Scientist: The target is a YqcC family protein from Oceanospirillales: MTDPRAPTVSVLLDDIEIELRNLGVWSGQPPSPEAFASNVPFFADRMNFDEWLQWVLLPRFRALIEGALPLPERCQIAPMAEESLKHIEQDTQAIIDLLHQLDGVFSSAL

The starting design is an 83-residue minibinder: EEEEEEEEEEEIIIPLLFFWISLLRATARLLSSRNSSSLSRYSRREIRLFALLKSAAGFNASYRPLRAFFRRQRRRREEEEEE

This is the structural model for those sequences.
Amino acid sequence: MTDPRAPTVSVLLDDIEIELRNLGVWSGQPPSPEAFASNVPFFADRMNFDEWLQWVLLPRFRALIEGALPLPERCQIAPMAEESLKHIEQDTQAIIDLLHQLDGVFSSAL
Amino acid sequence: EEEEEEEEEEEIIIPLLFFWISLLRATARLLSSRNSSSLSRYSRREIRLFALLKSAAGFNASYRPLRAFFRRQRRRREEEEEE
Repeated sequence: MTDPRAPTVSVLLDDIEIELRNLGVWSGQPPSPEAFASNVPFFADRMNFDEWLQWVLLPRFRALIEGALPLPERCQIAPMAEESLKHIEQDTQAIIDLLHQLDGVFSSAL
Repeated sequence: EEEEEEEEEEEIIIPLLFFWISLLRATARLLSSRNSSSLSRYSRREIRLFALLKSAAGFNASYRPLRAFFRRQRRRREEEEEE
């Protein structure tokens, strides 16, 4: 059974990518393999949160949707974004709002 | 006052850890689907992390550094507001 949230989530992921590009933090080069070896959640000690969104969140959710696999049982990422995007000089409210919308998709589902 | 701050931190950090665990579990589903070759170098470490996080000791080992990260970010924000 395909996850009924997938169309909504797919649109939000596209919007998140657009905002990462608008903020100038979308990169063609992934973090080093050593960053992915971190034991810290979200690899917070070894990559910026915008890198984690680009190289971890987006690819994982998109792969799940494309493979018609269940999405994660929970999504609560906006508080991390609120704490972790301060290094970006531009206004980050738009991407924070998108991440709140993403969290909302999972809070209304059982 | 310190107890209130710790409770607020737990109310933020614990759901983040459960989300992280959910994402690691979903990554394991991707690997079992045989569509994961492009993700294999990013996912192998995460499978080991998922196994560790199932235990109370592993959960606590992840909680502490995430809490330290949040405290550091909040201190930086306060310093910027003062200046």

How does it sit?

Colleague: Its first helix lays L16, F19, W20 and L23 across the target's hydrophobic F42, W52, F61 and M80. The second pairs E46 with target R60, and the third reaches from target P41 to target E83. All structures and binding effects here are computed, with nothing measured. Residues are the binder's unless I assign them to the target.

Scientist: How does P15A/L23F/Y42P/L49Q alter the interaction?

Colleague: It is predicted to be enhanced, and this becomes the working design. L23 touches target W52 and F61, whereas F23 spans target V56, L57, R60 and F61, plausibly filling that hydrophobic patch better. Q49 hydrogen-bonds to the backbone of target S38, while A15 and P42 make little contact. No substitution can be credited alone.

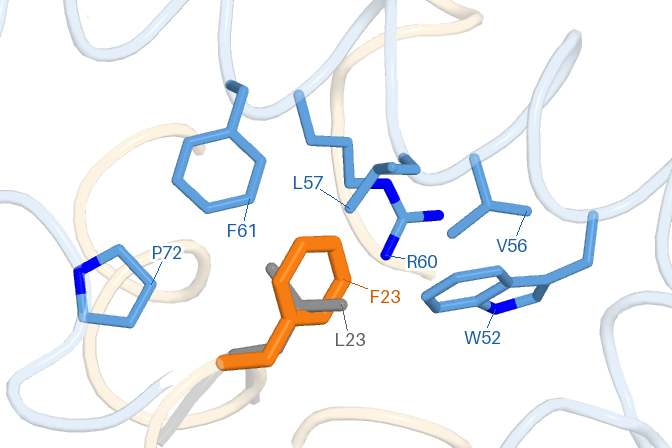
L23F beside target V56, L57, R60 and F61, with the old side chain gray, the new orange and target residues blue. Throughout, dashed lines are the polar contacts of just the one model drawn; the text counts only contacts that most of the models share.

Scientist: Would it bind better or worse after W20Y/T27S/R45S?

Colleague: Better, by prediction, so all three carry forward. Y20 keeps a ring against target P41 and F42, though it gives up target F43 and W52. The small serines seem to suit their polar neighbours: S27 hydrogen-bonds to target R60, and S45 to the backbone of target S38.

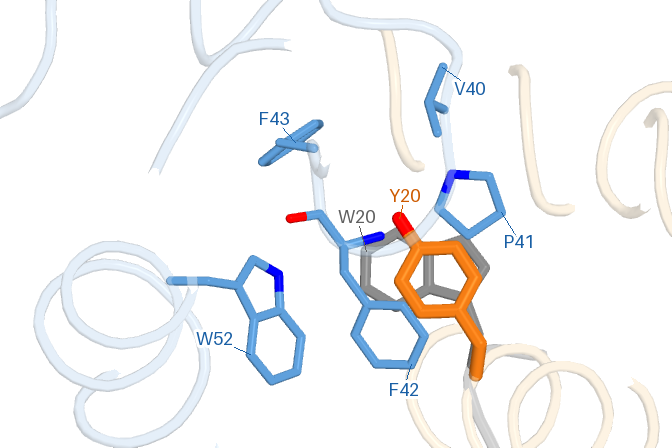
W20Y near target P41, F42, F43 and W52.

Scientist: What does S27Q/S45L/F69M do to the bound state?

Colleague: It is strongly destabilised in the prediction, so the working design stands. The round replaces both hydrogen-bonding serines and the ring lying against target A44, M80 and S84. The variant cannot be placed reliably, leaving the cause uncertain.

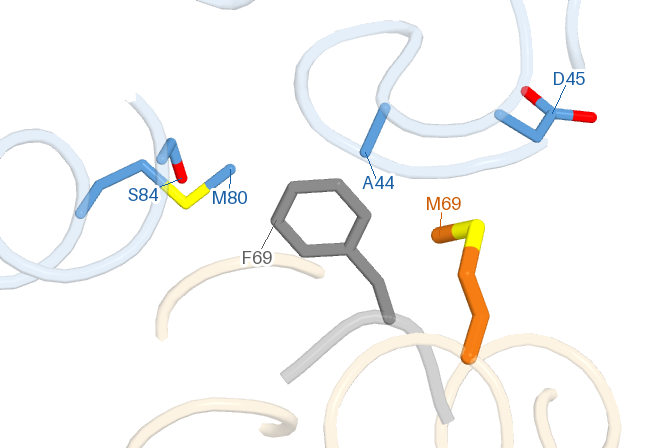
F69M overlaid on the earlier pose, near target A44, M80 and S84.

Scientist: Would F23Y/Q49H/R74E be a step backward?

Colleague: Yes, predicted binding worsens sharply, and it is dropped. Without a dependable pose, I can only infer that Y23 buries a hydroxyl among hydrophobic residues and E74 turns a salt bridge with target E83 into repulsion. Q49's hydrogen bonds may go too.

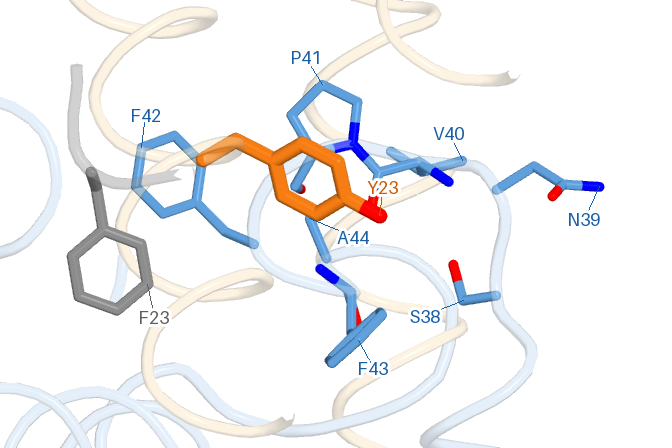
F23Y overlaid on the earlier pose, with target S38 through A44.

Scientist: How does F18I/F23I change the interaction?

Colleague: The modelled interaction is diminished, so both phenylalanines stay. I18 still touches target R74, but I23 loses target V56, L57 and R60 while picking up target P72. A short, branched side chain apparently covers this patch less well.

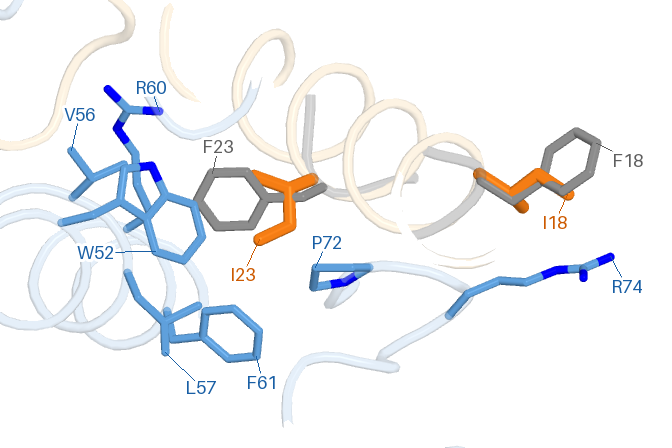
F23I and F18I with target W52, V56, F61 and R74.

Scientist: Better or worse after S22A/R29S/P65R?

Colleague: Better, as computed, and the working design takes all three. A22 trades hydrogen bonds for packing against target E73, S29 releases target P70, and R65 keeps the contact with target V40. Those contacts don't explain the gain; adding alanine and removing proline may steady the helices.

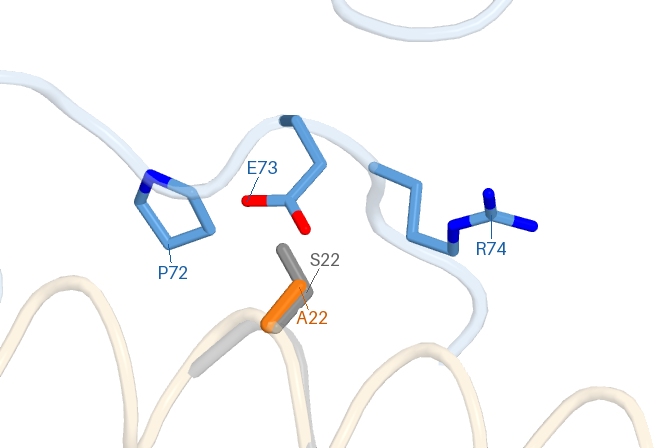
S22A beside target P72, E73 and R74.

Scientist: How would you characterise the bound state after L17Y/S29M/L30V?

Colleague: Destabilised, according to the prediction, so none is kept. M29 reaches target P70, but Y17 only grazes target P41, and V30 loses leucine's contacts with target R60 and L69. Valine may be too short here.

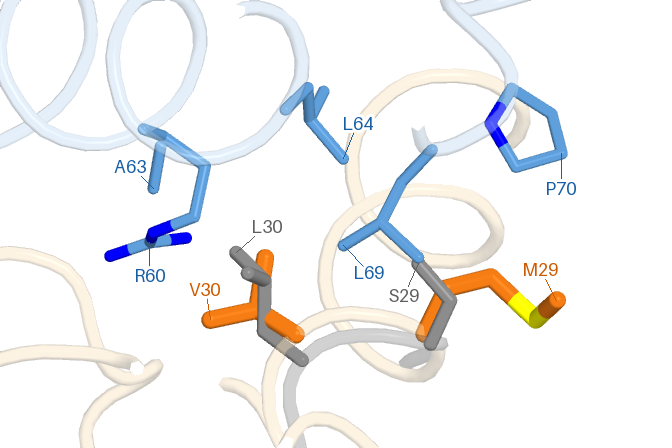
L30V and S29M near target R60, L64, L69 and P70.

Scientist: Is F19E/L30Q/S45L a step backward?

Colleague: Yes, a large predicted one, and it is discarded. No trustworthy pose emerges. F19 normally nestles against target F42, C75, Q76 and I77, where burying a charge would probably be costly. Q30 also makes a hydrophobic contact position polar.

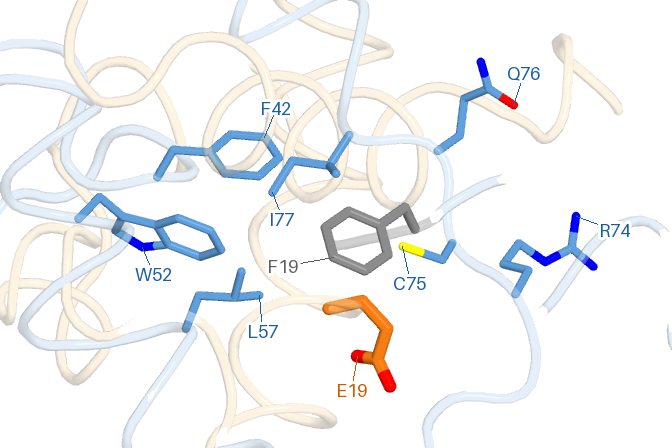
F19E overlaid on the earlier pose, among target F42, C75 and I77.

Scientist: How does L17K/L30I/F69N/R74S affect the interaction?

Colleague: It is greatly diminished in the model, leaving the working design unchanged. K17, N69 and S74 make no lasting contacts, forfeiting packing against target P41, A44 and M80 and a salt bridge to target E83. I30 loses target A63 and L69. These losses probably add up.

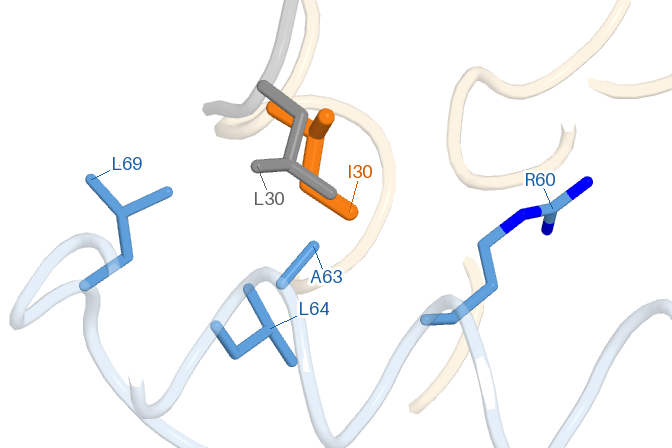
L30I beside target R60, A63, L64 and L69.

Scientist: Would binding be better or worse with E9I/F18P/S62A?

Colleague: Better, the prediction says, and this is the new working design. I9 stays off the interface, P18 still meets target R74, and A62 still meets target P41. Elsewhere F19 gains target W52 while F69 loses target M80, so the contacts offer no clear explanation.

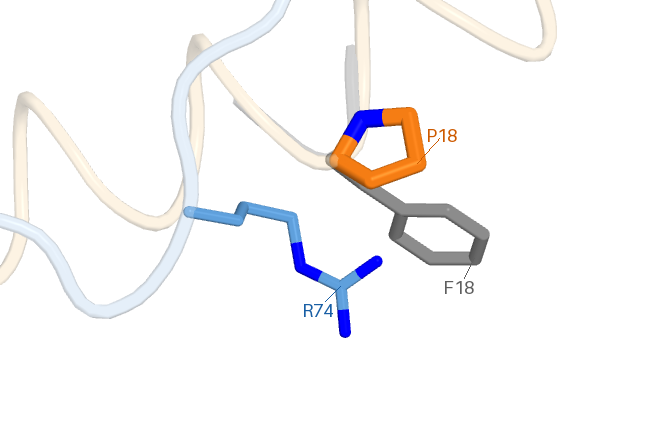
F18P beside target R74.

Scientist: What is the impact of I12F/F19A/S40V/S43M on the bound state?

Colleague: It is predicted to be destabilised, and the round is set aside. F12 adds target P79, but A19 loses target F42, W52 and I77, probably leaving a hydrophobic gap. The loop also loses its hydrogen bonds to target R60 and F36.

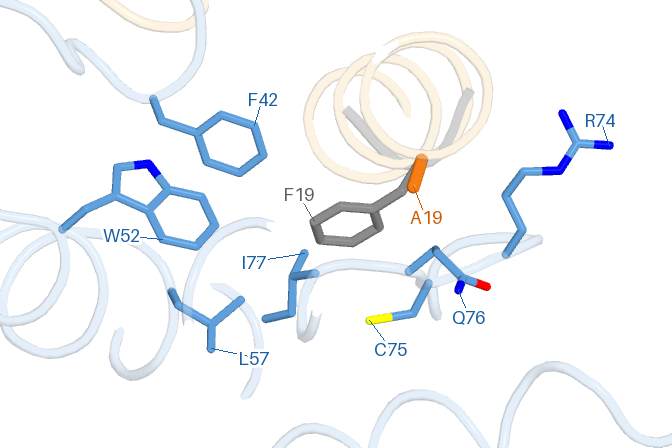
F19A among target F42, W52, C75 and I77.

Scientist: Would I12L/L16P/E46M set the binder back?

Colleague: Yes, expected binding falls steeply, so it is rejected. Its placement is unresolved. Proline may distort the helix where L16 meets target F42 and M80, and methionine cannot reproduce E46's salt bridge to target R60.

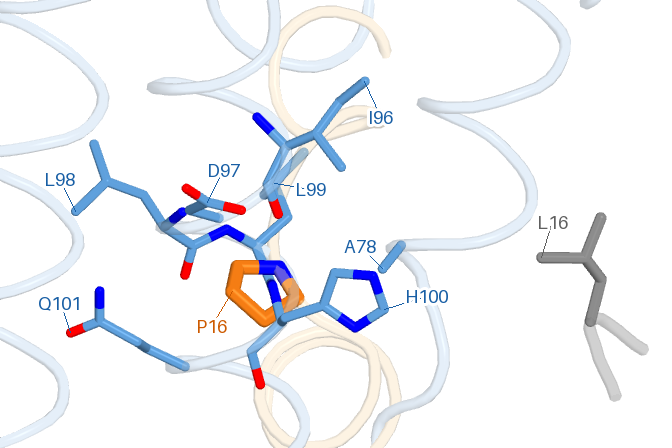
L16P overlaid on the earlier pose, with target A78 and I96 through Q101.

Scientist: How does F23L/S27Q/P42D alter the interaction?

Colleague: The computed interaction is diminished, and the working design holds. L23 loses target V56 and L57, again suggesting that phenylalanine's reach matters. Q27 preserves the hydrogen bond to target R60, but D42 only brushes target F36, and nearby S40 and S43 lose their hydrogen bonds.

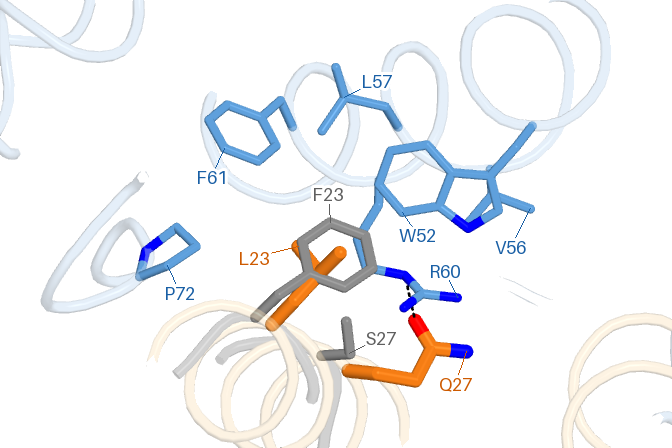
F23L and S27Q near target V56, L57, R60 and F61.

Scientist: Does it bind better or worse after L16A/F70L?

Colleague: Better, as modelled, and both are kept. A16 retains target F42 but releases target M80, while L70 retains that methionine and releases target E83. I12 now reaches target M80, and A15 meets target Q76 and P79, so less bulk may let the first helix settle closer.

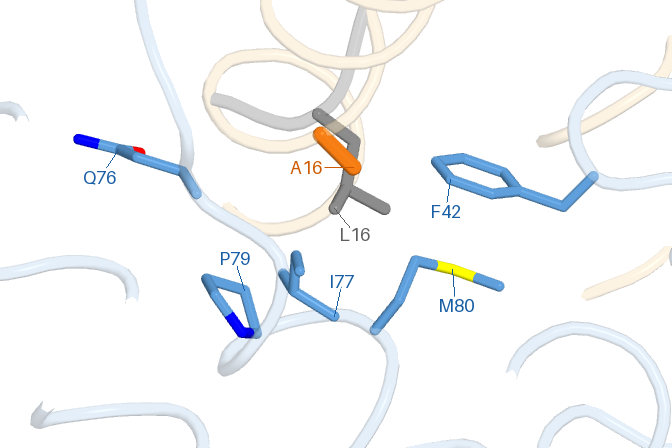
L16A near target F42, Q76, P79 and M80.

Scientist: How does the bound state respond to L66K/L70I/Q73E?

Colleague: It is heavily destabilised in the prediction, so none carries forward. All three positions disengage, losing packing against target P41, F42 and M80 and a hydrogen bond to target S84. Lysine's charge probably suits L66's hydrophobic site poorly.

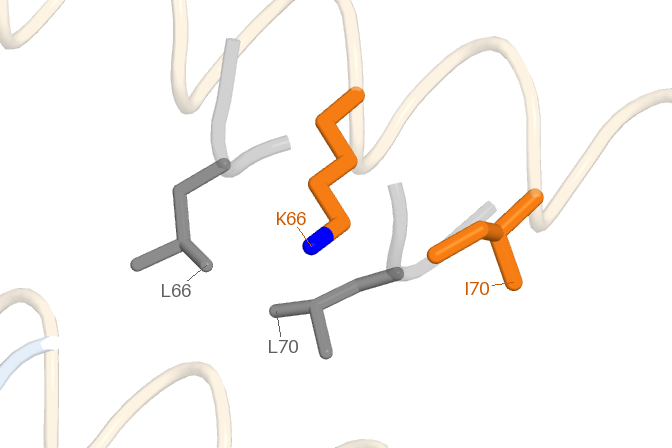
L66K and L70I, with the old binder overlaid on the new pose.

Scientist: Would P18Q/Y20A/R74D be a step backward?

Colleague: Yes, predicted binding is far worse, and it is not adopted. A20 scarcely reaches target P41 and F42 and loses target W52, while Q18 only skims target R74. D74 pairs with target K86 but faces a like charge at target E83. Lost packing and repulsion may both contribute.

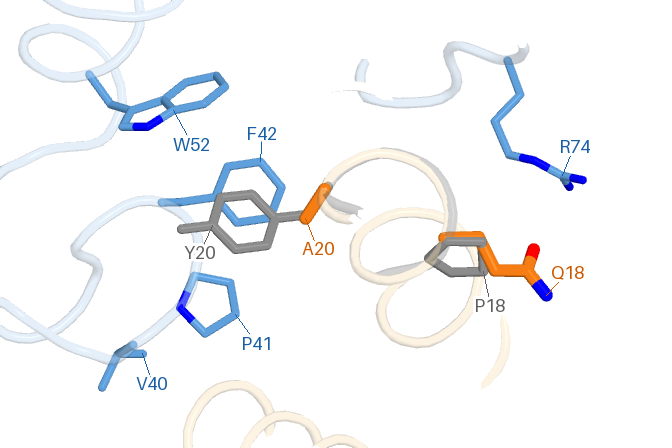
Y20A and P18Q with target P41, F42, W52 and R74.

Scientist: Which design comes out best overall?

Colleague: The working design after L16A/F70L, which has a confidently modelled interface and is predicted to bind far better than the start: EEEEEEEEIEEIIIAALPFYIAFLRASASLLSSRNSSSLSRPSRSEIRQFALLKSAAGFNAAYRRLRAFLRRQRRRREEEEEE

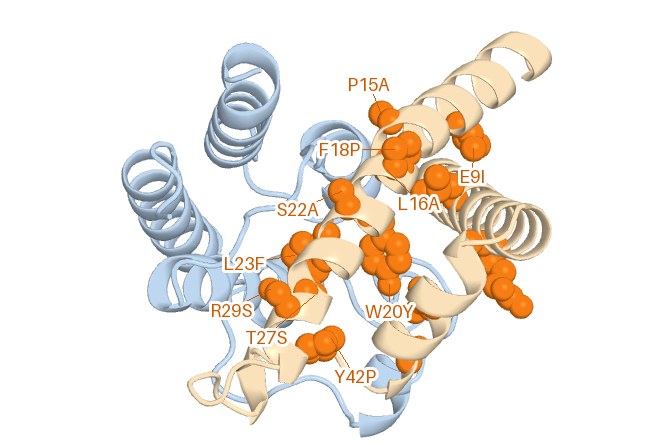
The final complex, with the target pale blue, the binder pale orange and side chains that differ from the start as orange spheres.

Scientist: So what does this target want from a binder?

Colleague: The predictions favor an aromatic core of F19, Y20 and F23 over the hydrophobic surface around target F42, W52 and F61, flanked by leucines at 30 and 66. They favor small residues at 15, 16 and 22, hydrogen bonds from S27, S45 and Q49, and complementary charges: E46 for target R60, R25 for target E73, and the binder's R74 for target E83.

They disfavor shrinking the core rings or L30, adding a hydroxyl at 23, placing charge at 19 or 66, making 74 acidic, or putting proline at 16. Because the substitutions come in groups, each preference remains an inference.